# Mutating an antibody Fv against ribosomal protein uS17

The target was the bacterial small ribosomal subunit protein uS17: MSKKILKGKVVSAKMQKTVVVAVELPKKHPIYGKMVKNTRRFKARIDNPIKEGDEVVIEECRPLSKEVTWIVTENLSEGKK

The starting Fv, numbered sequentially along each chain, was: VH: QVQLQESGPGLVKPSETLSLTCTVSGFSISNQKLHWVRQAPGKGLEWLGVIDGSGNANYNTPFTSRLTISVDTSKNQFSLKLSSVTAADTAVYYCARSGAGNMKHWGQGTLVTVSS VL: EIVLTQSPDFQSVTPKEKVTITCRASQSVGSALHWYQQKPDQSPKLLIKHVDYRNSGIPSRFSGSGSGTDFTLTINSLEAEDAATYYCQQGLEYPITFGQGTKLEIK

The two are predicted to dock like this:
């Protein structure tokens, strides 16, 4: 089973054990065929405190709830500044 | 301190099964993904497959019929069996701990030679 | 499967000079692109993860850049110990694939 791994920025950390991560993805324009940027938001489970603004890695997982299908696997902002 | 150590016979006869074990210390494999990667002498890196602690494996396409990766969580070990080997399977074999989509910690590697 | 093509295959370089190595993916890998250094008779070592984050203990002269399909590893001021083979790797989907490698030698 292939799972996606994405890098993004935490845009909300207000929920218990869940963050909202904004990920920029290129997509092909449906009419013109040119590549454009598309920002998508994903809800991801956390095991450790994560702040809004942190850059993180999320990995697709089996649904933990209807809306939460990702888990944060790495906080890239820790010790990397 | 995370350590991975490959072990197994260094010489395997053609048509037989190559069998290797990776012994892991410093973490439990039960919640980790573990990879096998090989490198023929003078050549590049070739990903063989990955297994998680529940035993779910994914194999590189050329190996799906010959390769089995397994895990023994009670021994903190995972293993590789490659059947019907030829001289083309001569390589250094590495086990590695998965990071997020990458291979964060590597064993030292073990050379397996396939020869009569 | 996603094919990664590195350029150049081989480069002979003078110490202190800037080195760039490119990796082109056959389809977008987003940010799931990683770099490894392998010195002779050693295991590969994770160098750069997720395009542009240095792994722990990696000197600041190493940096990565790029997105989508085109990626670059830069060594800003080459040191003698940087003589090695460098591999890119995509981690977006199985099968995991590596570039063919770029060997750096010191003049």
């Amino acid at each position: 089973m292939s799972k996606k791994i994405l890098k993004g920025k935490v845009v909300s950390a207000k929920m218990q054990k869940t963050v909202v991560v904004a990920v920029e993805l290129p997509k092909k324009h449906p009419i013109y065929g040119k590549m454009v940027k598309n920002t998508r938001r994903f809800k991801a489970r956390i095991d450790n405190p994560i702040k809004e603004g942190d850059e993180v890695v999320i990995e697709e997982c089996r649904p933990l709830s209807k809306e939460v299908t990702w888990i944060v696997t790495e906080n890239l902002s820790e010790g990397k500044k | 301190q995370v350590q991975l150590q490959e072990s197994g016979p260094g010489l395997v006869k053609p048509s037989e099964t190559l069998s290797l074990t990776c012994t892991v210390s410093g973490f439990s494999i039960s919640n980790q993904k573990l990879h096998w990667v090989r490198q023929a002498p003078g050549k590049g890196l070739e990903w063989l497959g990955v297994i998680d602690g529940s035993g779910n494996a994914n194999y590189n396409t050329p190996f799906t019929s010959r390769l089995t990766i397994s895990v023994d969580t009670s021994k903190n070990q995972f293993s590789l069996k490659l059947s019907s080997v030829t001289a083309a399977d001569t390589a250094v074999y590495y086990c590695a701990r998965s990071g997020a989509g990458n291979m964060k910690h590597w064993g030292q590697g073990t050379l397996v030679t396939v020869s009569s | 499967e996603i094919v990664l093509t590195q350029s150049p295959d081989f480069q002979s370089v003078t110490p202190k000079e800037k080195v760039t190595i490119t990796c082109r993916a056959s389809q977008s890998v987003g940010s799931a692109l990683h770099w490894y250094q392998q010195k002779p008779d050693q295991s590969p070592k994770l160098l750069i993860k997720h395009v542009d984050y240095r792994n722990s203990g990696i000197p600041s002269r190493f940096s990565g850049s790029g997105s989508g399909t085109d990626f670059t590893l830069t060594i800003n001021s080459l040191e003698a110990e940087d003589a090695a083979t460098y591999y890119c790797q995509q981690g977006l989907e199985y099968p995991i694939t590596f570039g063919q490698g770029t060997k750096l030698e010191i003049k």

Nothing was measured in a lab: every structure was predicted, and every effect was judged by computation.

## Design 1: VH A100K + VL D52A + VL N55R + VL S56T

With these four mutations, the modelled interface deteriorated sharply, and the Fv could not be placed reliably. VH A100 had grazed target I5, V57, T73 and E74, while VL D52 had formed a salt bridge with target K7. The other two positions had no stable contact. Crowding by lysine or loss of the bridge may have been responsible.

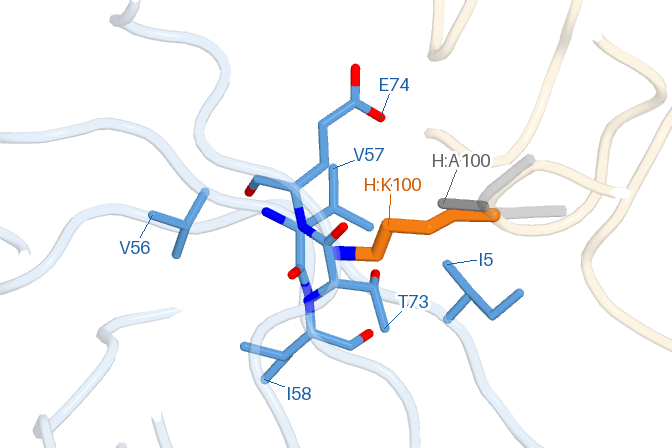
VH A100K overlaid on the earlier pose near target I5, V57, T73 and E74, with the old side chain gray, the new one orange and target residues blue. Throughout, dashed lines are the polar contacts of just the one model drawn; only those that persist from model to model count as bonds in the text.

## Design 2: VL E93T

VL E93T alone made the modelled interface much worse and left the pose uncertain. This CDR-L3 glutamate had only brushed target S2, so its contacts did not explain so large an effect.

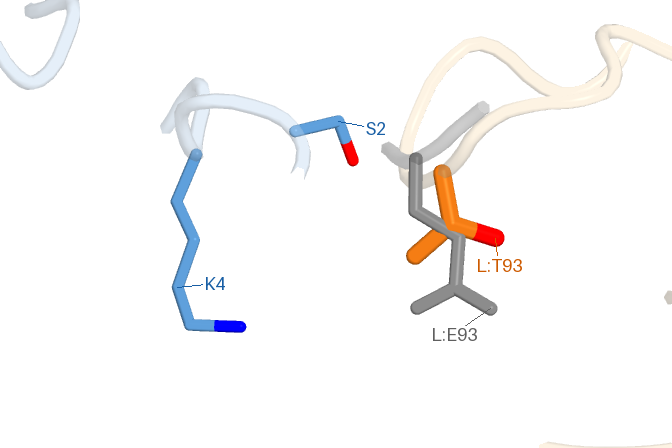
VL E93T beside target S2 and K4.

## Design 3: VH K33H + VL S31D

This pair caused a steep deterioration, with no dependable pose. VH K33 in CDR-H1 had made a salt bridge with target E59, which a shorter, mostly neutral histidine would probably lose. VL S31 had rested against target K7, and either mutation could have done the damage. The starting Fv remained the parent.

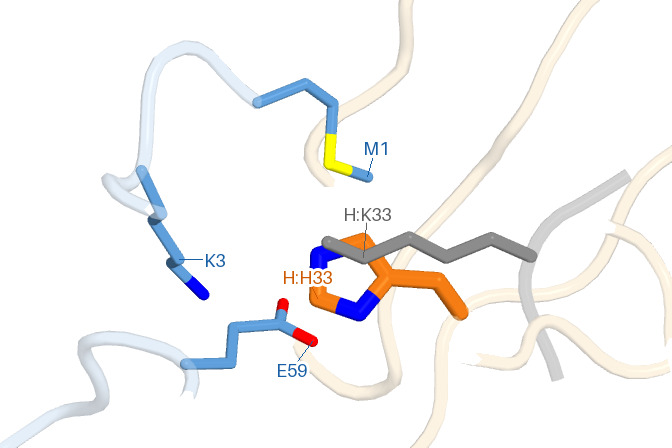
VH K33H with target M1, K3 and E59.

## Design 4: VL L92Y

With VL L92Y, the modelled interface improved. Leucine in CDR-L3 had only skimmed target K3 and I5, whereas tyrosine packed against target K4. An aromatic ring offers a broad face to the hydrocarbon stem of a lysine, which may explain the gain. This design became the parent.

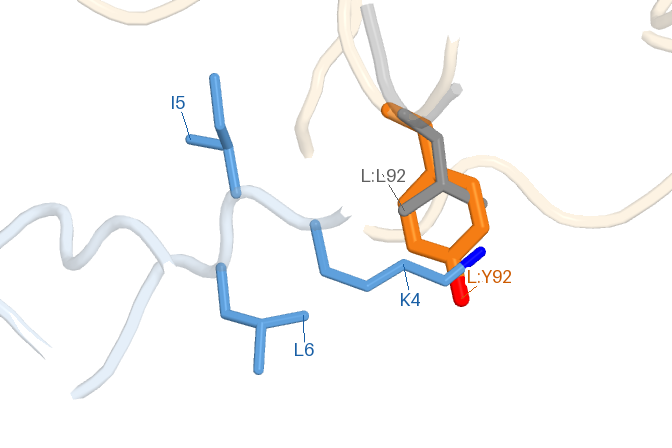
VL L92Y alongside target K4, I5 and L6.

## Design 5: VH A100S + VL S31A

These two mutations improved the modelled interface, and both were carried forward. In CDR-H3, serine kept the packing that VH A100 now had against target V57 and added hydrogen bonds to target T73 and E74. VL position 31 lay against target K7 before and after. The new hydroxyl seemed the likelier cause, although it was not tested alone.

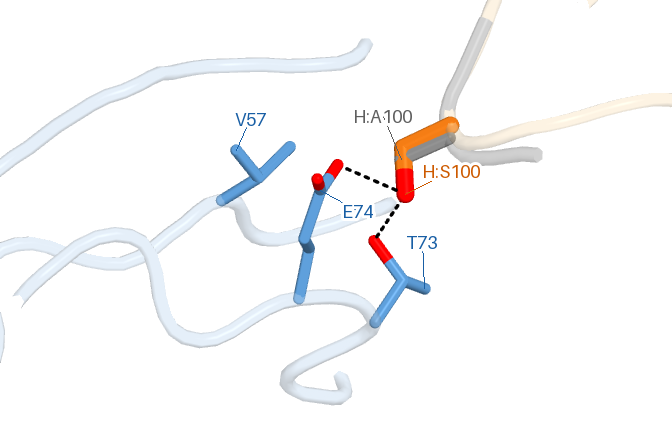
VH A100S among target V57, T73 and E74.

## Design 6: VH K33V + VH S100R + VL G91S + VL Y92F

Under this combination, the modelled interface deteriorated severely and no trustworthy pose emerged. Valine could not keep the salt bridge to target E59, and arginine was probably too large for the serine's place by target V57, T73 and E74. The VL mutations added a side chain near target I5 and took the hydroxyl off the ring against target K4. Their effects could not be separated.

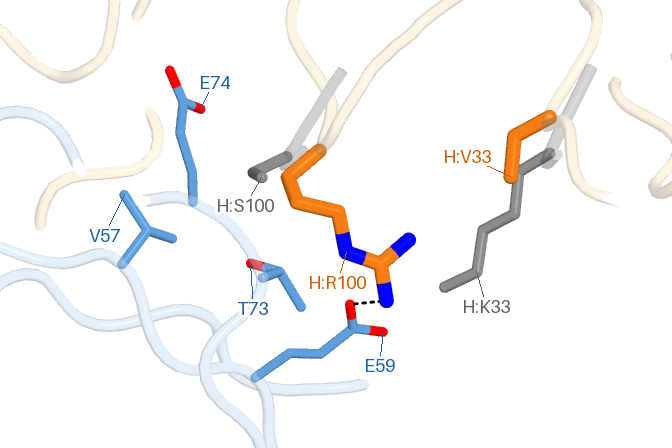
VH S100R + VH K33V with target V57, E59, T73 and E74.

## Design 7: VH G101N

VH G101N brought a large deterioration. Asparagine, like glycine, hardly reached target I5, but contacts shifted elsewhere. Packing was lost between VH S100 and target V57, VL Y53 and target G79, and VL Y92 and target K4. New packing of VL K49 against target E74 and L76, and of VL Y53 against target K7, did not compensate. Glycine may have allowed a CDR-H3 shape that seated the whole Fv.

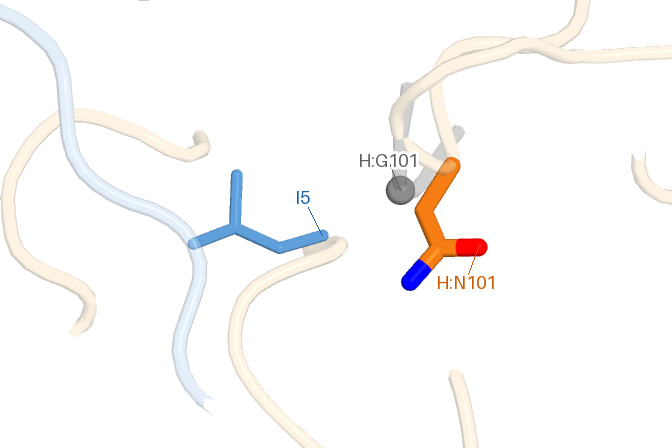
VH G101N next to target I5.

## Design 8: VH S100N + VL D52Q + VL G91I + VL Y94L

This set left the modelled interface far poorer and the pose unresolved. It replaced the serine bonded to target T73 and E74, and removed the charge that paired VL D52 with target K7 and K81. It also added bulk near target I5 and removed a ring from against target S2. No single cause could be identified.

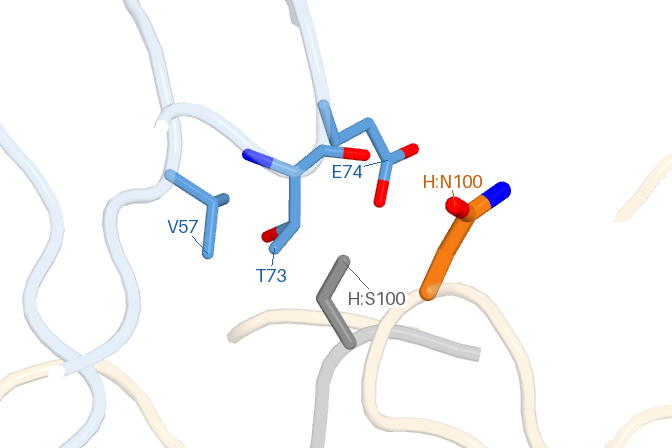
VH S100N facing target V57, T73 and E74.

## Design 9: VH G101N + VL R54L + VL Y92L + VL Y94L

With these mutations, the modelled interface deteriorated greatly, again without a reliable pose. VL R54 had bonded to the backbone of target K80 and K81, VL Y92 had leaned on target K4, and VL Y94 had held target S2. The likeliest culprits were VH G101N, already harmful alone, and VL Y92L, which reversed an earlier gain.

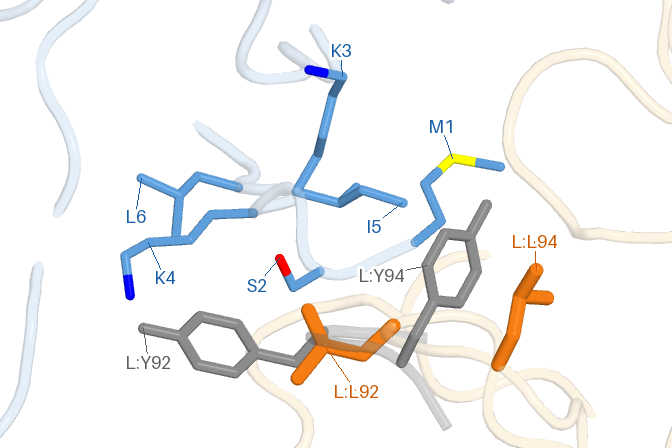
VL Y92L + VL Y94L along target M1 through L6.

## Design 10: VH K104D + VL A31S + VL R54L + VL Y94L

These four mutations left the modelled interface about the same and were not kept. VL L54 retained the backbone hydrogen bond with target K80, lost the bond to K81, and packed against both. VL L94 kept its backbone bond to target S2 but lost the packing. Reliance on the backbone may explain why both sites accepted leucine. VL S31 still met target K7, and VH position 104 had no stable contact either way.

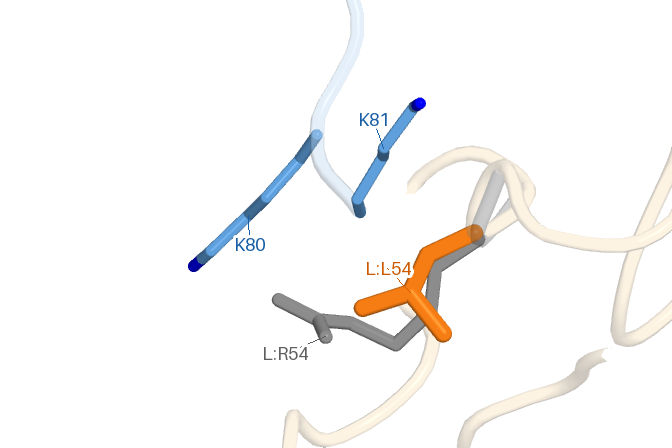
VL R54L beside target K80 and K81.

## Design 11: VL E93T

On the current parent, VL E93T made little difference and was not retained. A salt bridge with target K4 gave way to hydrogen bonds with target S2 and K4, apparently an even trade. The same mutation had been very costly in the starting Fv, so the intervening gains may have made the pose more tolerant.

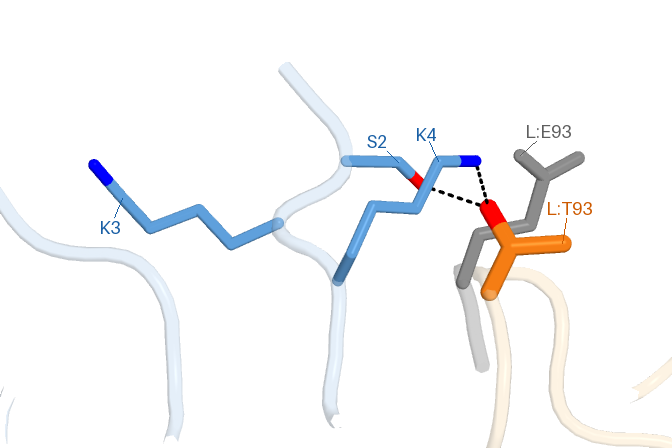
VL E93T with target S2, K3 and K4.

## Design 12: VH G99I

The modelled interface, given VH G99I, deteriorated. This CDR-H3 glycine had no lasting target contact, and isoleucine only grazed target E74. A branched hydrophobic side chain offers little to a carboxylate, and it may also have strained the loop.

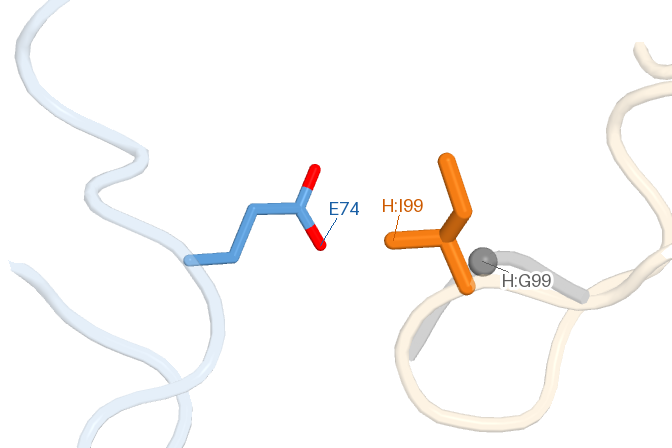
VH G99I near target E74.

## Design 13: VH G99I + VH M103L

Pairing VH G99I with VH M103L also worsened the modelled interface relative to the parent. Isoleucine made glancing contact with target T73 and E74, while neither residue at VH position 103 engaged the target. The second mutation did not rescue the first.

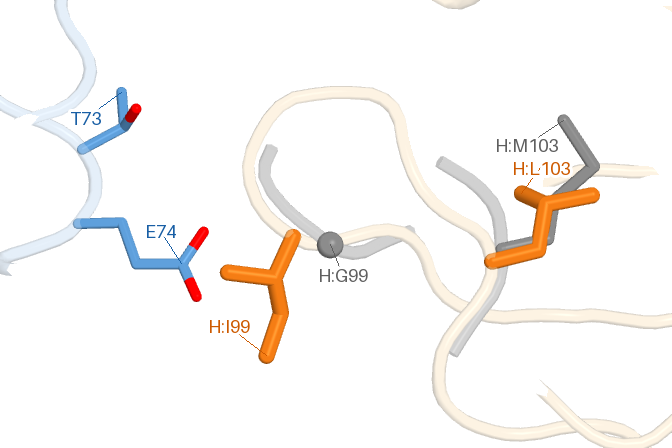
VH G99I + VH M103L with target T73 and E74.

## Design 14: VH S30T + VL E93T

With this pair, the modelled interface held roughly steady, and the parent stayed. VH position 30 made no consistent contact before or after. VL T93 exchanged the salt bridge to target K4 for a hydrogen bond to target S2, again suggesting that the charge had become dispensable.

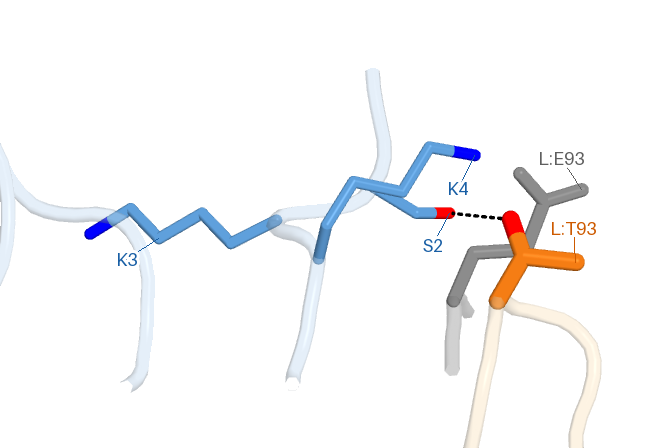
VL E93T near target S2, K3 and K4.

## Design 15: VH K33R + VL A32V

These mutations produced no clear change and were set aside. Arginine preserved the salt bridge with target E59, valine turned a faint touch on target I5 into packing, and VL K49 gained packing against target E74. However, VH S100 and VL H50 lost their hydrogen bonds to E74, and VL Y53 came away from target G79. The gains and losses appeared to cancel.

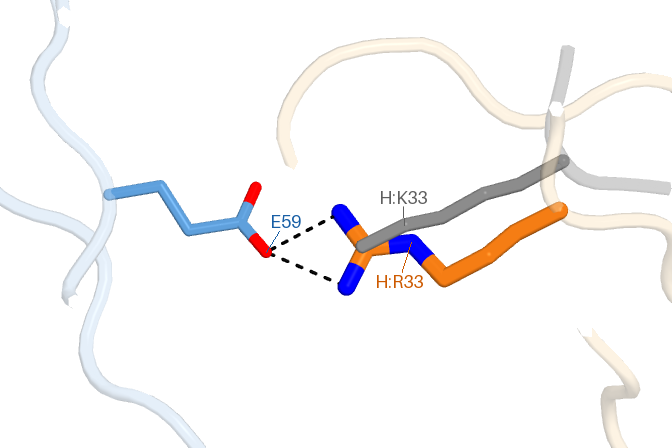
VH K33R opposite target E59.

## Design 16: VH N58D + VL V51A + VL E93T + VL Y94L

Together, these mutations improved the modelled interface, and all were kept. VL T93 replaced the salt bridge with hydrogen bonds to target S2 and K4 and packing against K4. VL L94 kept only the backbone bond to S2. VL A51 gave up a slight touch on target K7, and VH position 58 had no stable contact in either parent or variant.

Nearby, VL Y92 gained a backbone-to-backbone hydrogen bond with target I5. CDR-L3 may therefore have settled better along the target's first strand, but no one mutation could take the credit.

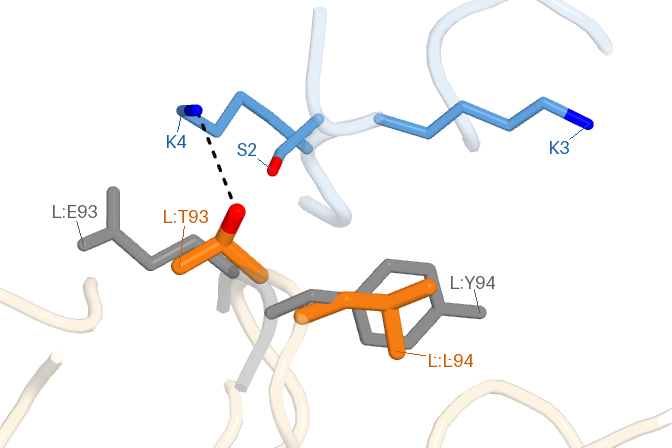
VL E93T + VL Y94L beside target S2, K3 and K4.

## What the predictions favored

Design 16 was the best overall, with a confidently predicted interface far better than the starting one. It carried VH N58D + VH A100S + VL S31A + VL V51A + VL L92Y + VL E93T + VL Y94L.

Its sequence was: VH: QVQLQESGPGLVKPSETLSLTCTVSGFSISNQKLHWVRQAPGKGLEWLGVIDGSGNADYNTPFTSRLTISVDTSKNQFSLKLSSVTAADTAVYYCARSGSGNMKHWGQGTLVTVSS VL: EIVLTQSPDFQSVTPKEKVTITCRASQSVGAALHWYQQKPDQSPKLLIKHADYRNSGIPSRFSGSGSGTDFTLTINSLEAEDAATYYCQQGYTLPITFGQGTKLEIK

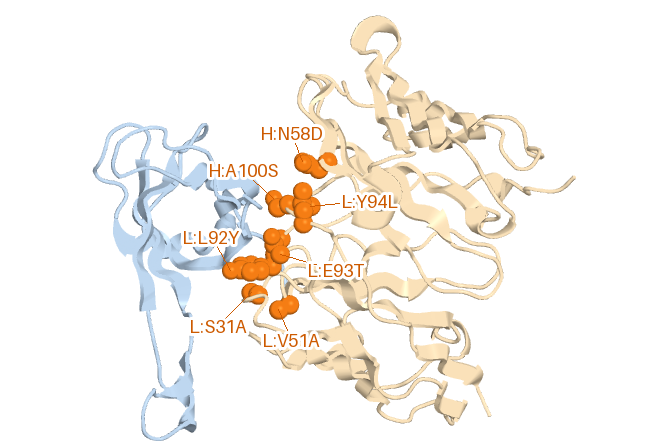
The whole final complex, with the target pale blue, the binder pale orange and side chains that differ from the start as orange spheres.

Along the target's N-terminal stretch, the predictions favored tyrosine at VL 92, packing against target K4 and L6. Threonine at VL 93 and leucine at VL 94 fitted in the improved background. At VH 100, they favored a small hydrogen-bonding serine between target V57, T73 and E74.

The best designs also kept complementary charges: a positive residue at VH 33 for target E59, VL K49 for target E74, and VL D52 for target K7 and K81. VL H50 and VL Y53, never mutated, covered the patch around target L76 and hydrogen-bonded to target E74 and E55, respectively.

The predictions argued most directly against enlarging the glycines at VH 99 and VH 101. Larger residues at VH 100 and loss of charge at VH 33 or VL 52 also looked best avoided, although those were tested only in combinations.